Q: How can a nanobody grip a site where greasy helix and strand side chains lie among lysines, an arginine and acidic groups? The target is a DUF1330 domain-containing protein from Flavobacteriaceae.

Target: MGEQHYVNMNTEQVSDFANNQSKDSVVMLNMVKYKAVVPETGMTGKESYKEYMRQATPFFLKANAEIVFYGSPKHMLIGPEEDILWDDVLIVKYNSVTDFMSMIMDKGYPSNLRAQALLDSRLIHCTPNQKK

Starting nanobody: DVQLVESGGGLVQPGGSLRLSCAASGFTLSIYIMGWFRQAPGKEREFIGAISEDGSSTWYAYSEKGRFTISRDNSKNTLYLQMNSLRPEDTAVYYCAAVPPDFDDSFLQKYWGQGTLVTVSS

Structure prediction before any mutation:
């Protein structure tokens, strides 16, 4: 079986997202599984992801990003019996599609460092069903 | 006991300049990325600019390029915002914020000051 680790944007989904004309805020559900060791640096995946977050901080600021939730899953109360939990979950709110797209298209945004840190991830765009 | 206190706000004529200061107590600014934000009446808080821990890099909101300059003096534990060519639409409460170096200790992440009011009016 080939490797099925998702650490980079889906080109077609990003195009559909970018063409969304909604002016509503966007909420990003981010679930990550860290590499044990990042081959390029010898750092752990968790430490490498912290470095990614540090370098990405100015871009999160420019995008008006707000962390709504940050936590580490502990128990799979409903799900496959022996499923492996994600290591961390982050929920981040951005003011608009434009803000998020401006961030990820910024030449300085460290997307490769994020991908290097992770064994697997999900980044899921959600639209709030309840306004504030 | 971490505190950020902005000062230097006030009433200024259109076209004028102001320099805002943000003084920190209870922590050392040199290990934080520092930012300036503002909130006009009835609007969301918006980013103005940020400066790296040692001051070597700055980042500005696209719309603020050229009129505002952020700087820091780590020996005085102080952050500055120089605002030139002020316009009525710059009227807002201005906030400084420190981004903690340890990302996993708080859900809200930033230490905010109380704000200083800038009014640009004839």
């Amino acid at each position: 079986m080939g490797e099925q680790h998702y650490v980079n944007m889906n080109t077609e989904q990003v195009s559909d997202f970018a063409n969304n004309q909604s002016k509503d805020s966007v909420v990003m559900l981010n679930m990550v599984k860290y590499k044990a060791v990042v081959p390029e640096t010898g750092m752990t995946g968790k430490e490498s992801y912290k470095e990614y977050m540090r370098q990405a901080t100015p871009f999160f600021l420019k995008a008006n990003a707000e962390i709504v939730f940050y936590g580490s899953p502990k128990h799979m109360l409903i799900g496959p019996e022996e499923d492996i939990l994600w290591d961390d979950v982050l929920i981040v709110k951005y003011n608009s599609v434009t803000d998020f797209m401006s961030m990820i298209m910024d030449k300085g945004y460290p997307s490769n460092l994020r991908a290097q840190a992770l064994l697997d991830s999900r980044l899921i765009h959600c639209t709030p069903n309840q306004k504030k | 006991d971490v505190q950020l206190v902005e000062s230097g706000g006030g009433l200024v004529q259109p076209g004028g300049s102001l320099r805002l200061s943000c003084a920190a107590s209870g922590f050392t600014l040199s290990i934080y990325i520092m930012g300036w934000f503002r909130q006009a009446p009835g609007k969301e808080r918006e980013f103005i600019g940020a400066i790296s821990e040692d001051g070597s890099s700055t980042w500005y909101a696209y719309s603020e390029k050229g009129r505002f300059t952020i700087s820091r003096d780590n020996s005085k534990n102080t952050l500055y915002l120089q605002m030139n060519s002020l316009r009525p639409e710059d009227t807002a409460v201005y906030y400084c914020a420190a981004v903690p170096p340890d990302f996993d200790d708080s859900f809200l992440q930033k230490y905010w000051g109380q704000g200083t009011l800038v009014t640009v009016s004839s």

A: It has to cover nonpolar surface without stranding charges away from water. The structures and binding effects here are model predictions, so experiments might show something different. Numbering runs sequentially along each chain, not by an antibody scheme.

Q: With the start as the current lead, what does I33Q+V99T+F107W do?

A: I33 in CDR1 grazes target T57 and L61; in CDR3, V99 rests on target L61 and F107 grazes target I67. Predicted affinity is lower. No reliable pose emerges, so added polarity near target L61 is only a possible cause.

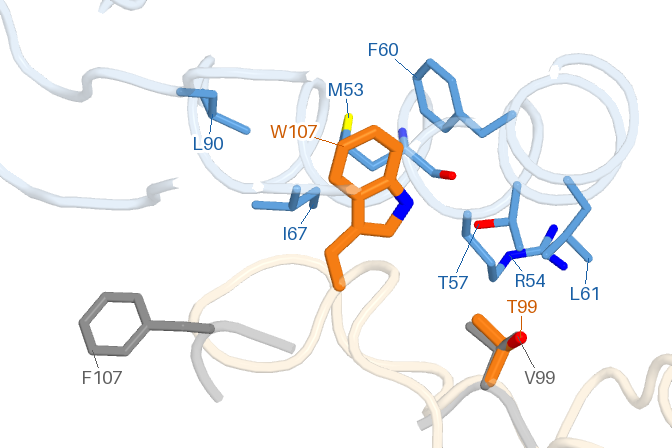
F107W and V99T overlaid on the starting pose near target T57, L61 and I67, with old side chains gray, new ones orange and target residues blue. Throughout, dashed lines are the polar contacts of just the one model drawn; some don't hold up in repeat predictions, and the text doesn't count them.

Q: What about W59L+F103I?

A: W59 in CDR2 lies against target P58 and K62, and F103 in CDR3 against target M53 and L90. Predicted affinity is higher, making this mutant the current lead. L59 keeps both partners and adds target F59, binder A50 reaches target P58, and I103 only brushes target K50. Smaller side chains may let the nanobody settle closer, though neither edit is isolated.

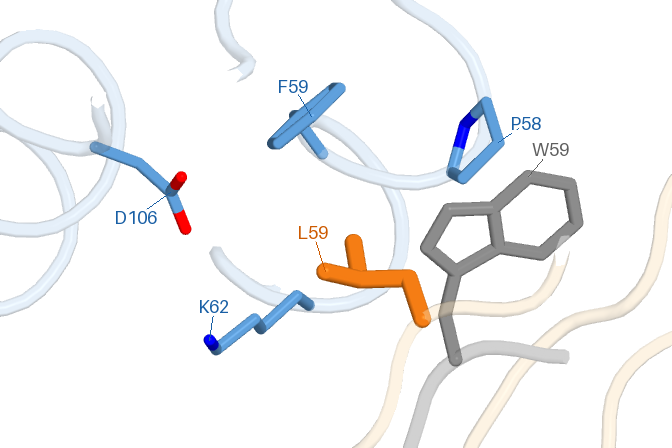
W59L beside target P58, F59 and K62.

Q: And I33Q+E53I?

A: I33 now sits on target T57, and E53 in CDR2 forms a salt bridge with target R54. This mutant has lower predicted affinity. Q33 keeps target T57 and hydrogen-bonds to the target's R54 backbone, but I53 finds no lasting partner. Losing the charge pair may outweigh that bond and new framework contacts.

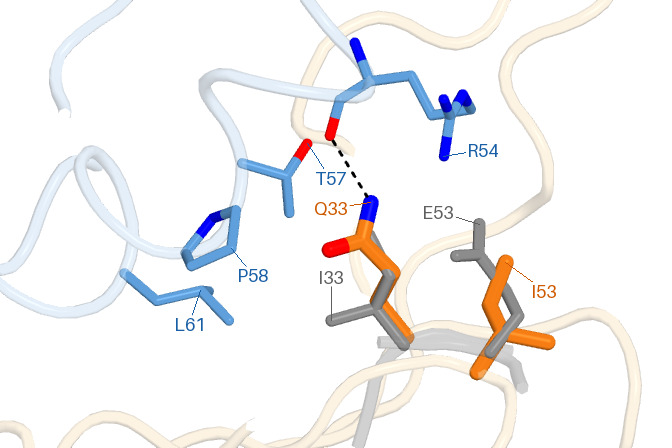
I33Q and E53I with target R54 and T57.

Q: How does L59D+L108V fare?

A: L59 covers target P58, F59 and K62, while L108 in CDR3 meets target I67. Predicted affinity comes out lower. D59 pairs with target K62 but leaves the other two, V108 loses steady contact, and binder E53 loses its salt bridge. A new charge pair seems a poor trade for nonpolar packing.

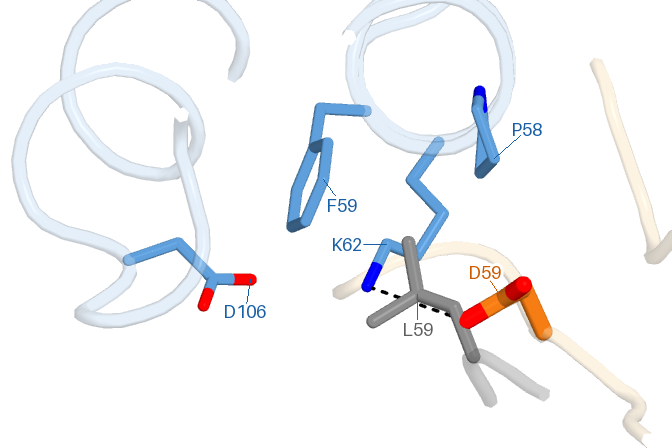
L59D facing target P58, F59 and K62.

Q: What happens with D104N+L108I?

A: D104 in CDR3 has no steady partner, and L108 touches target I67. Predicted affinity is much lower, and there is no dependable pose to explain it. Isoleucine branches closer to the backbone than leucine, which might disturb the loop.

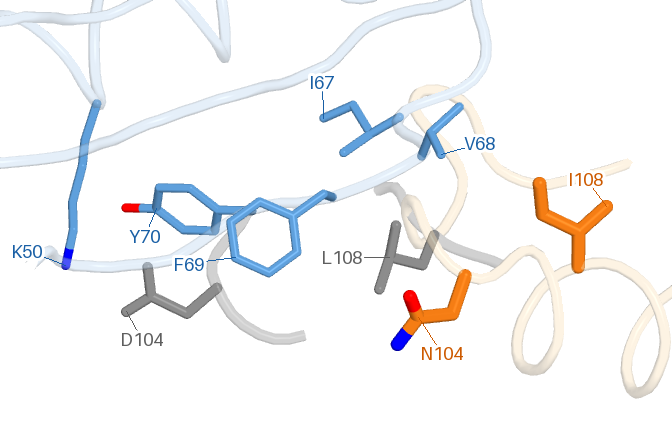
L108I and D104N overlaid on the current lead's pose near target K50, I67 and Y70.

Q: What of L59W+S106P+F107P?

A: L59 contacts target P58, F59 and K62; in CDR3, S106 lacks a stable contact and F107 lies on target M53 and I67. The result is lower predicted affinity. Both prolines reach target Y70 and P107 keeps target M53, but W59 holds only target P58. Binder F37 and A50 lose their helix contacts, perhaps because tryptophan props that face away.

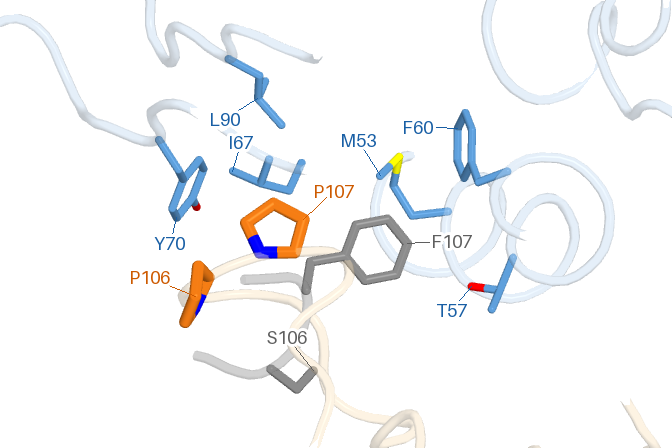
F107P and S106P near target M53, I67 and Y70.

Q: And S56G+L59W+D104H?

A: Neither S56 in CDR2 nor D104 engages the target steadily, while L59 sits on target P58, F59 and K62. Predicted affinity is lower. The pose moves, W59 misses target F59, and H104 merely skims target K50 and Y70. Binder I33, F37 and A50 lose their helix contacts, which again suggests crowding by tryptophan.

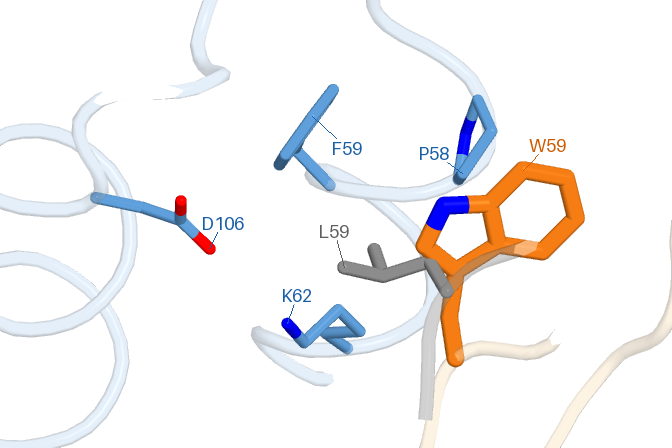
L59W beside target P58, F59 and K62.

Q: What does L59G+V99I+L108F give?

A: L59 lies on target P58, F59 and K62, V99 on target T57 and L61, and L108 on target I67. Predicted affinity is far lower, with no trustworthy pose. Glycine removes a packing side chain while the other edits add bulk at existing contacts, and any of these could spoil the fit.

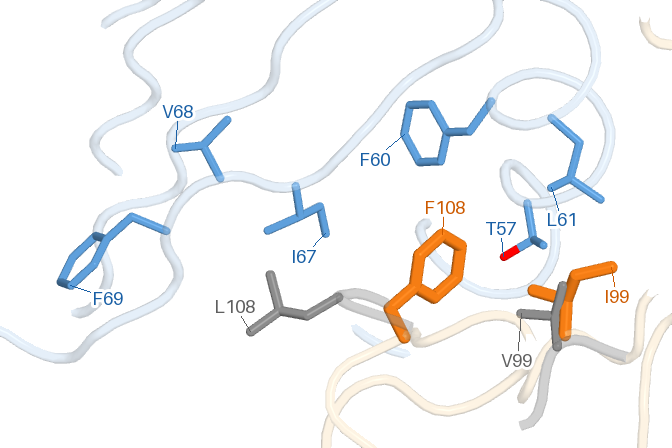
L108F and V99I overlaid on the current lead's pose near target T57, L61 and I67.

Q: How about A50I+I103Q+F107V?

A: A50 in CDR2 touches target P58, I103 brushes target K50, and F107 covers target M53 and I67. This gives much lower predicted affinity, and the placement is uncertain. Crowding at target P58 or a less hydrophobic CDR3 could be responsible.

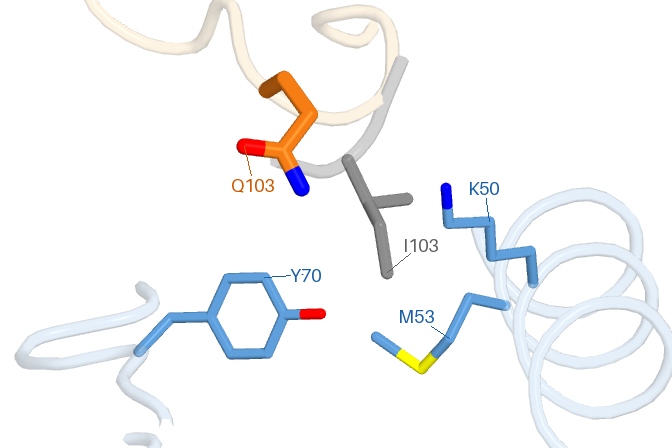
I103Q overlaid on the current lead's pose near target K50, M53 and Y70.

Q: And E53R+F107I+L108F?

A: E53 pairs with target R54, F107 meets target M53 and I67, and L108 shares that isoleucine. Predicted affinity ends up far lower. No clear pose emerges, but arginine would plausibly repel target R54, and the CDR3 edits may contribute.

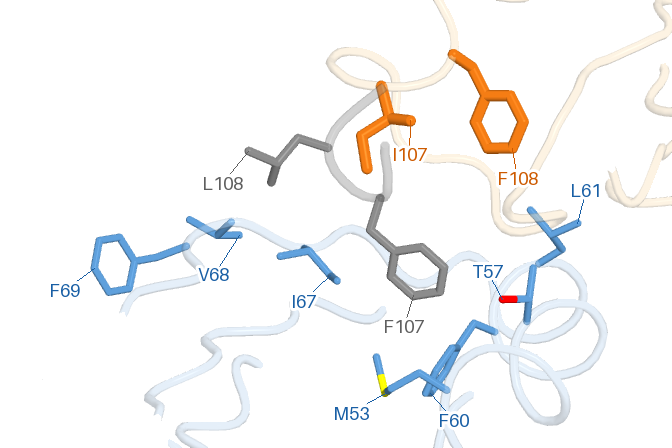
F107I and L108F overlaid on the current lead's pose near target M53, F60 and I67.

Q: What follows from E53Y+I103V?

A: E53 bridges to target R54, and I103 lightly touches target K50. Affinity is predicted to be much lower, with no settled pose. Neutral tyrosine cannot form the salt bridge, a loss shared by the other edits at binder position 53, though valine may matter too.

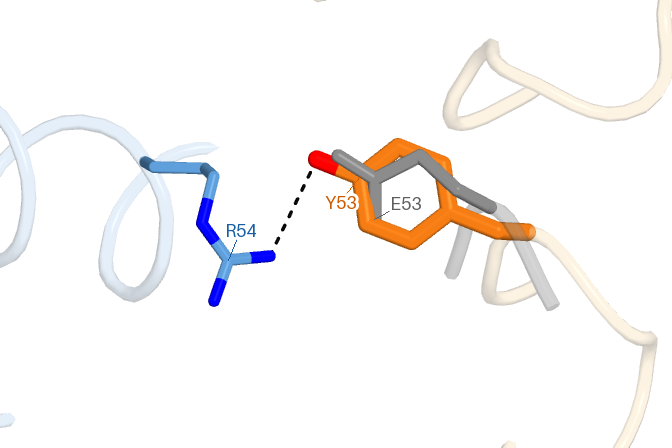
E53Y with target R54.

Q: What about I33L+I103F+F107P?

A: I33 rests on target T57, I103 skims target K50, and F107 lies against target M53 and I67. Predicted affinity is far lower. Without a reliable pose, the contacts cannot explain why.

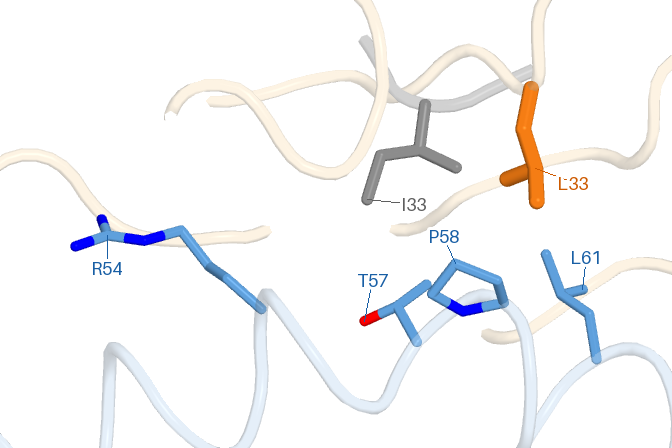
I33L near target R54, T57, P58 and L61.

Q: And D104G+L108I?

A: D104 lacks a lasting contact, while L108 leans on target I67. The mutant shows much lower predicted affinity and no dependable pose. It shares L108I with the D104N mutant, casting suspicion on isoleucine, but both also remove the aspartate.

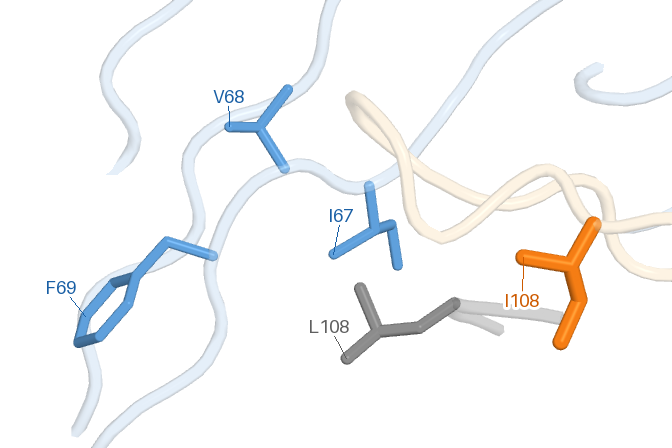
L108I overlaid on the current lead's pose near target I67, V68 and F69.

Q: How does L59W+F107P do?

A: L59 touches target P58, F59 and K62, and F107 touches target M53 and I67. Predicted affinity is lower. P107 meets target I67 and Y70, W59 misses target F59, and binder I33, F37 and A50 lose their helix contacts. Similar losses appear with L59W when F107 is kept, pointing toward the tryptophan's bulk.

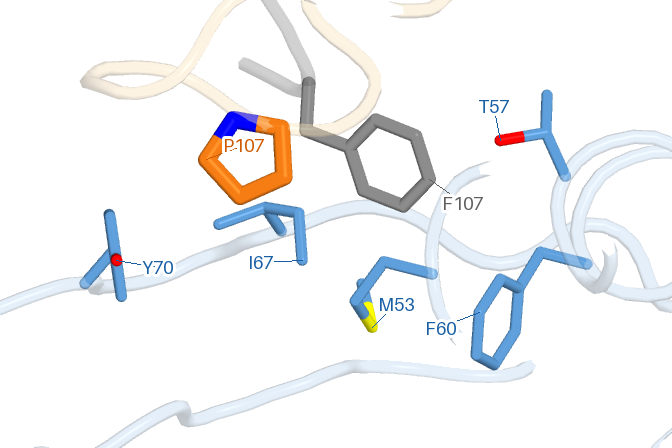
F107P near target M53, I67 and Y70.

Q: What does L29F+F107M do?

A: L29 in CDR1 has no regular partner, and F107 sits on target M53 and I67. Predicted affinity is higher, so these edits join W59L+F103I in the current lead. F29 makes no steady contact either, M107 lies on target I67 and Y70, and binder D102 gains a salt bridge with target K50. Flexible methionine may let CDR3 settle along the strand, though F29 could act indirectly.

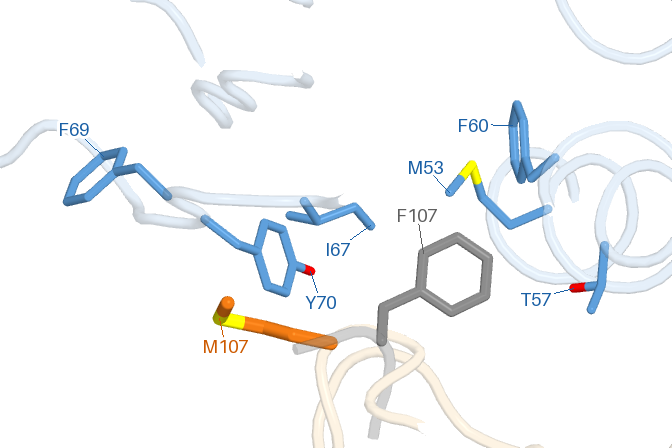
F107M among target M53, I67, F69 and Y70.

Q: And P100N+D104W+Q109K?

A: All are in CDR3. P100 and Q109 have no stable contacts, but D104 now forms salt bridges with target K46 and K50 and a hydrogen bond to target Y70. This mutant has higher predicted affinity and becomes the current lead. W104 lies against target Y49, Y70 and D88, while N100 and K109 remain unengaged. Binder P101 gains target R54 and T57, and binder K110 hydrogen-bonds to the target's A65 backbone, although binder Y60 loses a backbone bond to target K62. A broad ring among tyrosines may be worth more than charge pairs that compete with water, but the other edits could also reshape the loop.

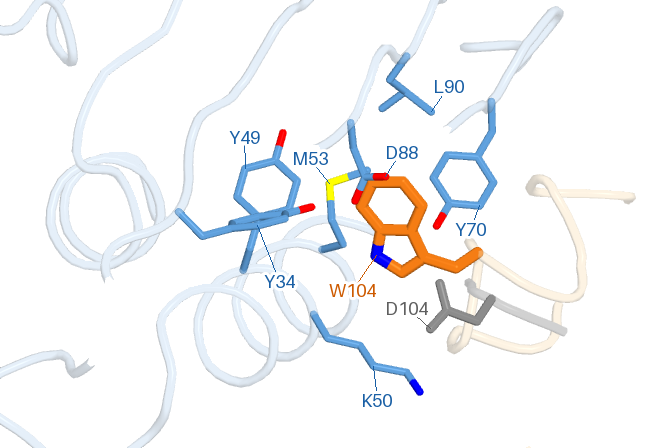
D104W among target Y49, K50, Y70 and D88.

Q: What happens with I33V+A50I?

A: I33 covers target T57 and P58, and A50 touches that same proline. Predicted affinity is much lower. I50 reaches target P58 and L61, but V33 loses steady contact, and binder E53, L59 and V99 part from target R54, F59 and T57 respectively. The larger I50 may wedge the surfaces apart while valine falls short.

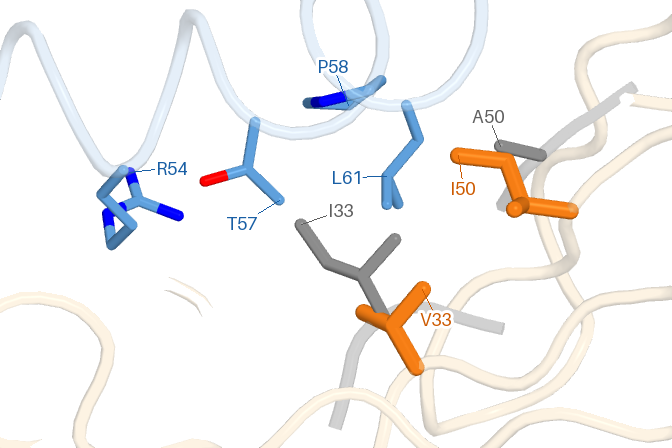
A50I and I33V near target T57, P58 and L61.

Q: What about I33L+L59W+L108G?

A: I33 meets target T57 and P58, L59 meets target P58, F59 and K62, and L108 now nestles among target F60, A65 and I67. Predicted affinity comes out far lower. L33 and G108 only graze the target, W59 keeps just target P58, and binder E53 loses its salt bridge. Packing seems to loosen on helix and strand alike.

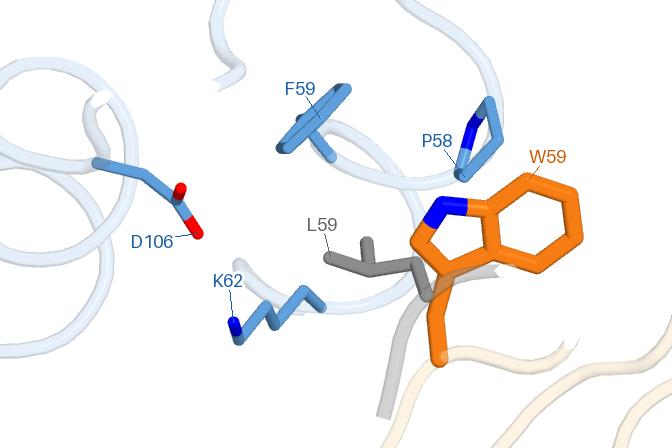
L59W with target P58, F59 and K62.

Q: Which design is best overall?

A: The one carrying L29F+W59L+P100N+F103I+D104W+F107M+Q109K, with much higher predicted affinity than the start and a confidently modelled interface.

Final nanobody: DVQLVESGGGLVQPGGSLRLSCAASGFTFSIYIMGWFRQAPGKEREFIGAISEDGSSTLYAYSEKGRFTISRDNSKNTLYLQMNSLRPEDTAVYYCAAVNPDIWDSMLKKYWGQGTLVTVSS

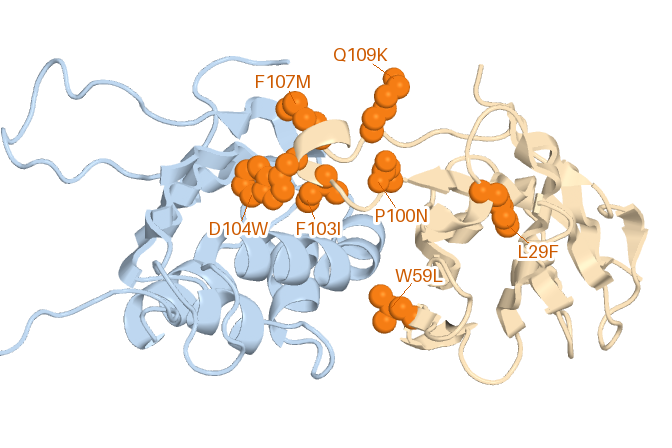
The whole final complex, with the target pale blue, the nanobody pale orange and side chains that differ from the start as orange spheres.

Q: So what does this target want from a binder?

A: The predictions favor closely fitted nonpolar side chains over the target helix from T57 to K62: binder I33, a small A50, L59 and V99, backed by framework F37 and F47 on target L61. In CDR3 they favor aliphatic I103 and L108 and flexible M107 around target I67, plus aromatic W104 against target Y49 and Y70. Acidic binder residues complete the fit, E53 pairing with target R54 and D102 with target K50.

They disfavor mutants that enlarge binder A50, put tryptophan, aspartate or glycine at binder position 59, remove the E53 charge, or replace I33, V99 or L108, even with close relatives. Because the edits always come in combination, each preference is an inference, but modelled binding appears to depend on side-chain shape as well as greasiness.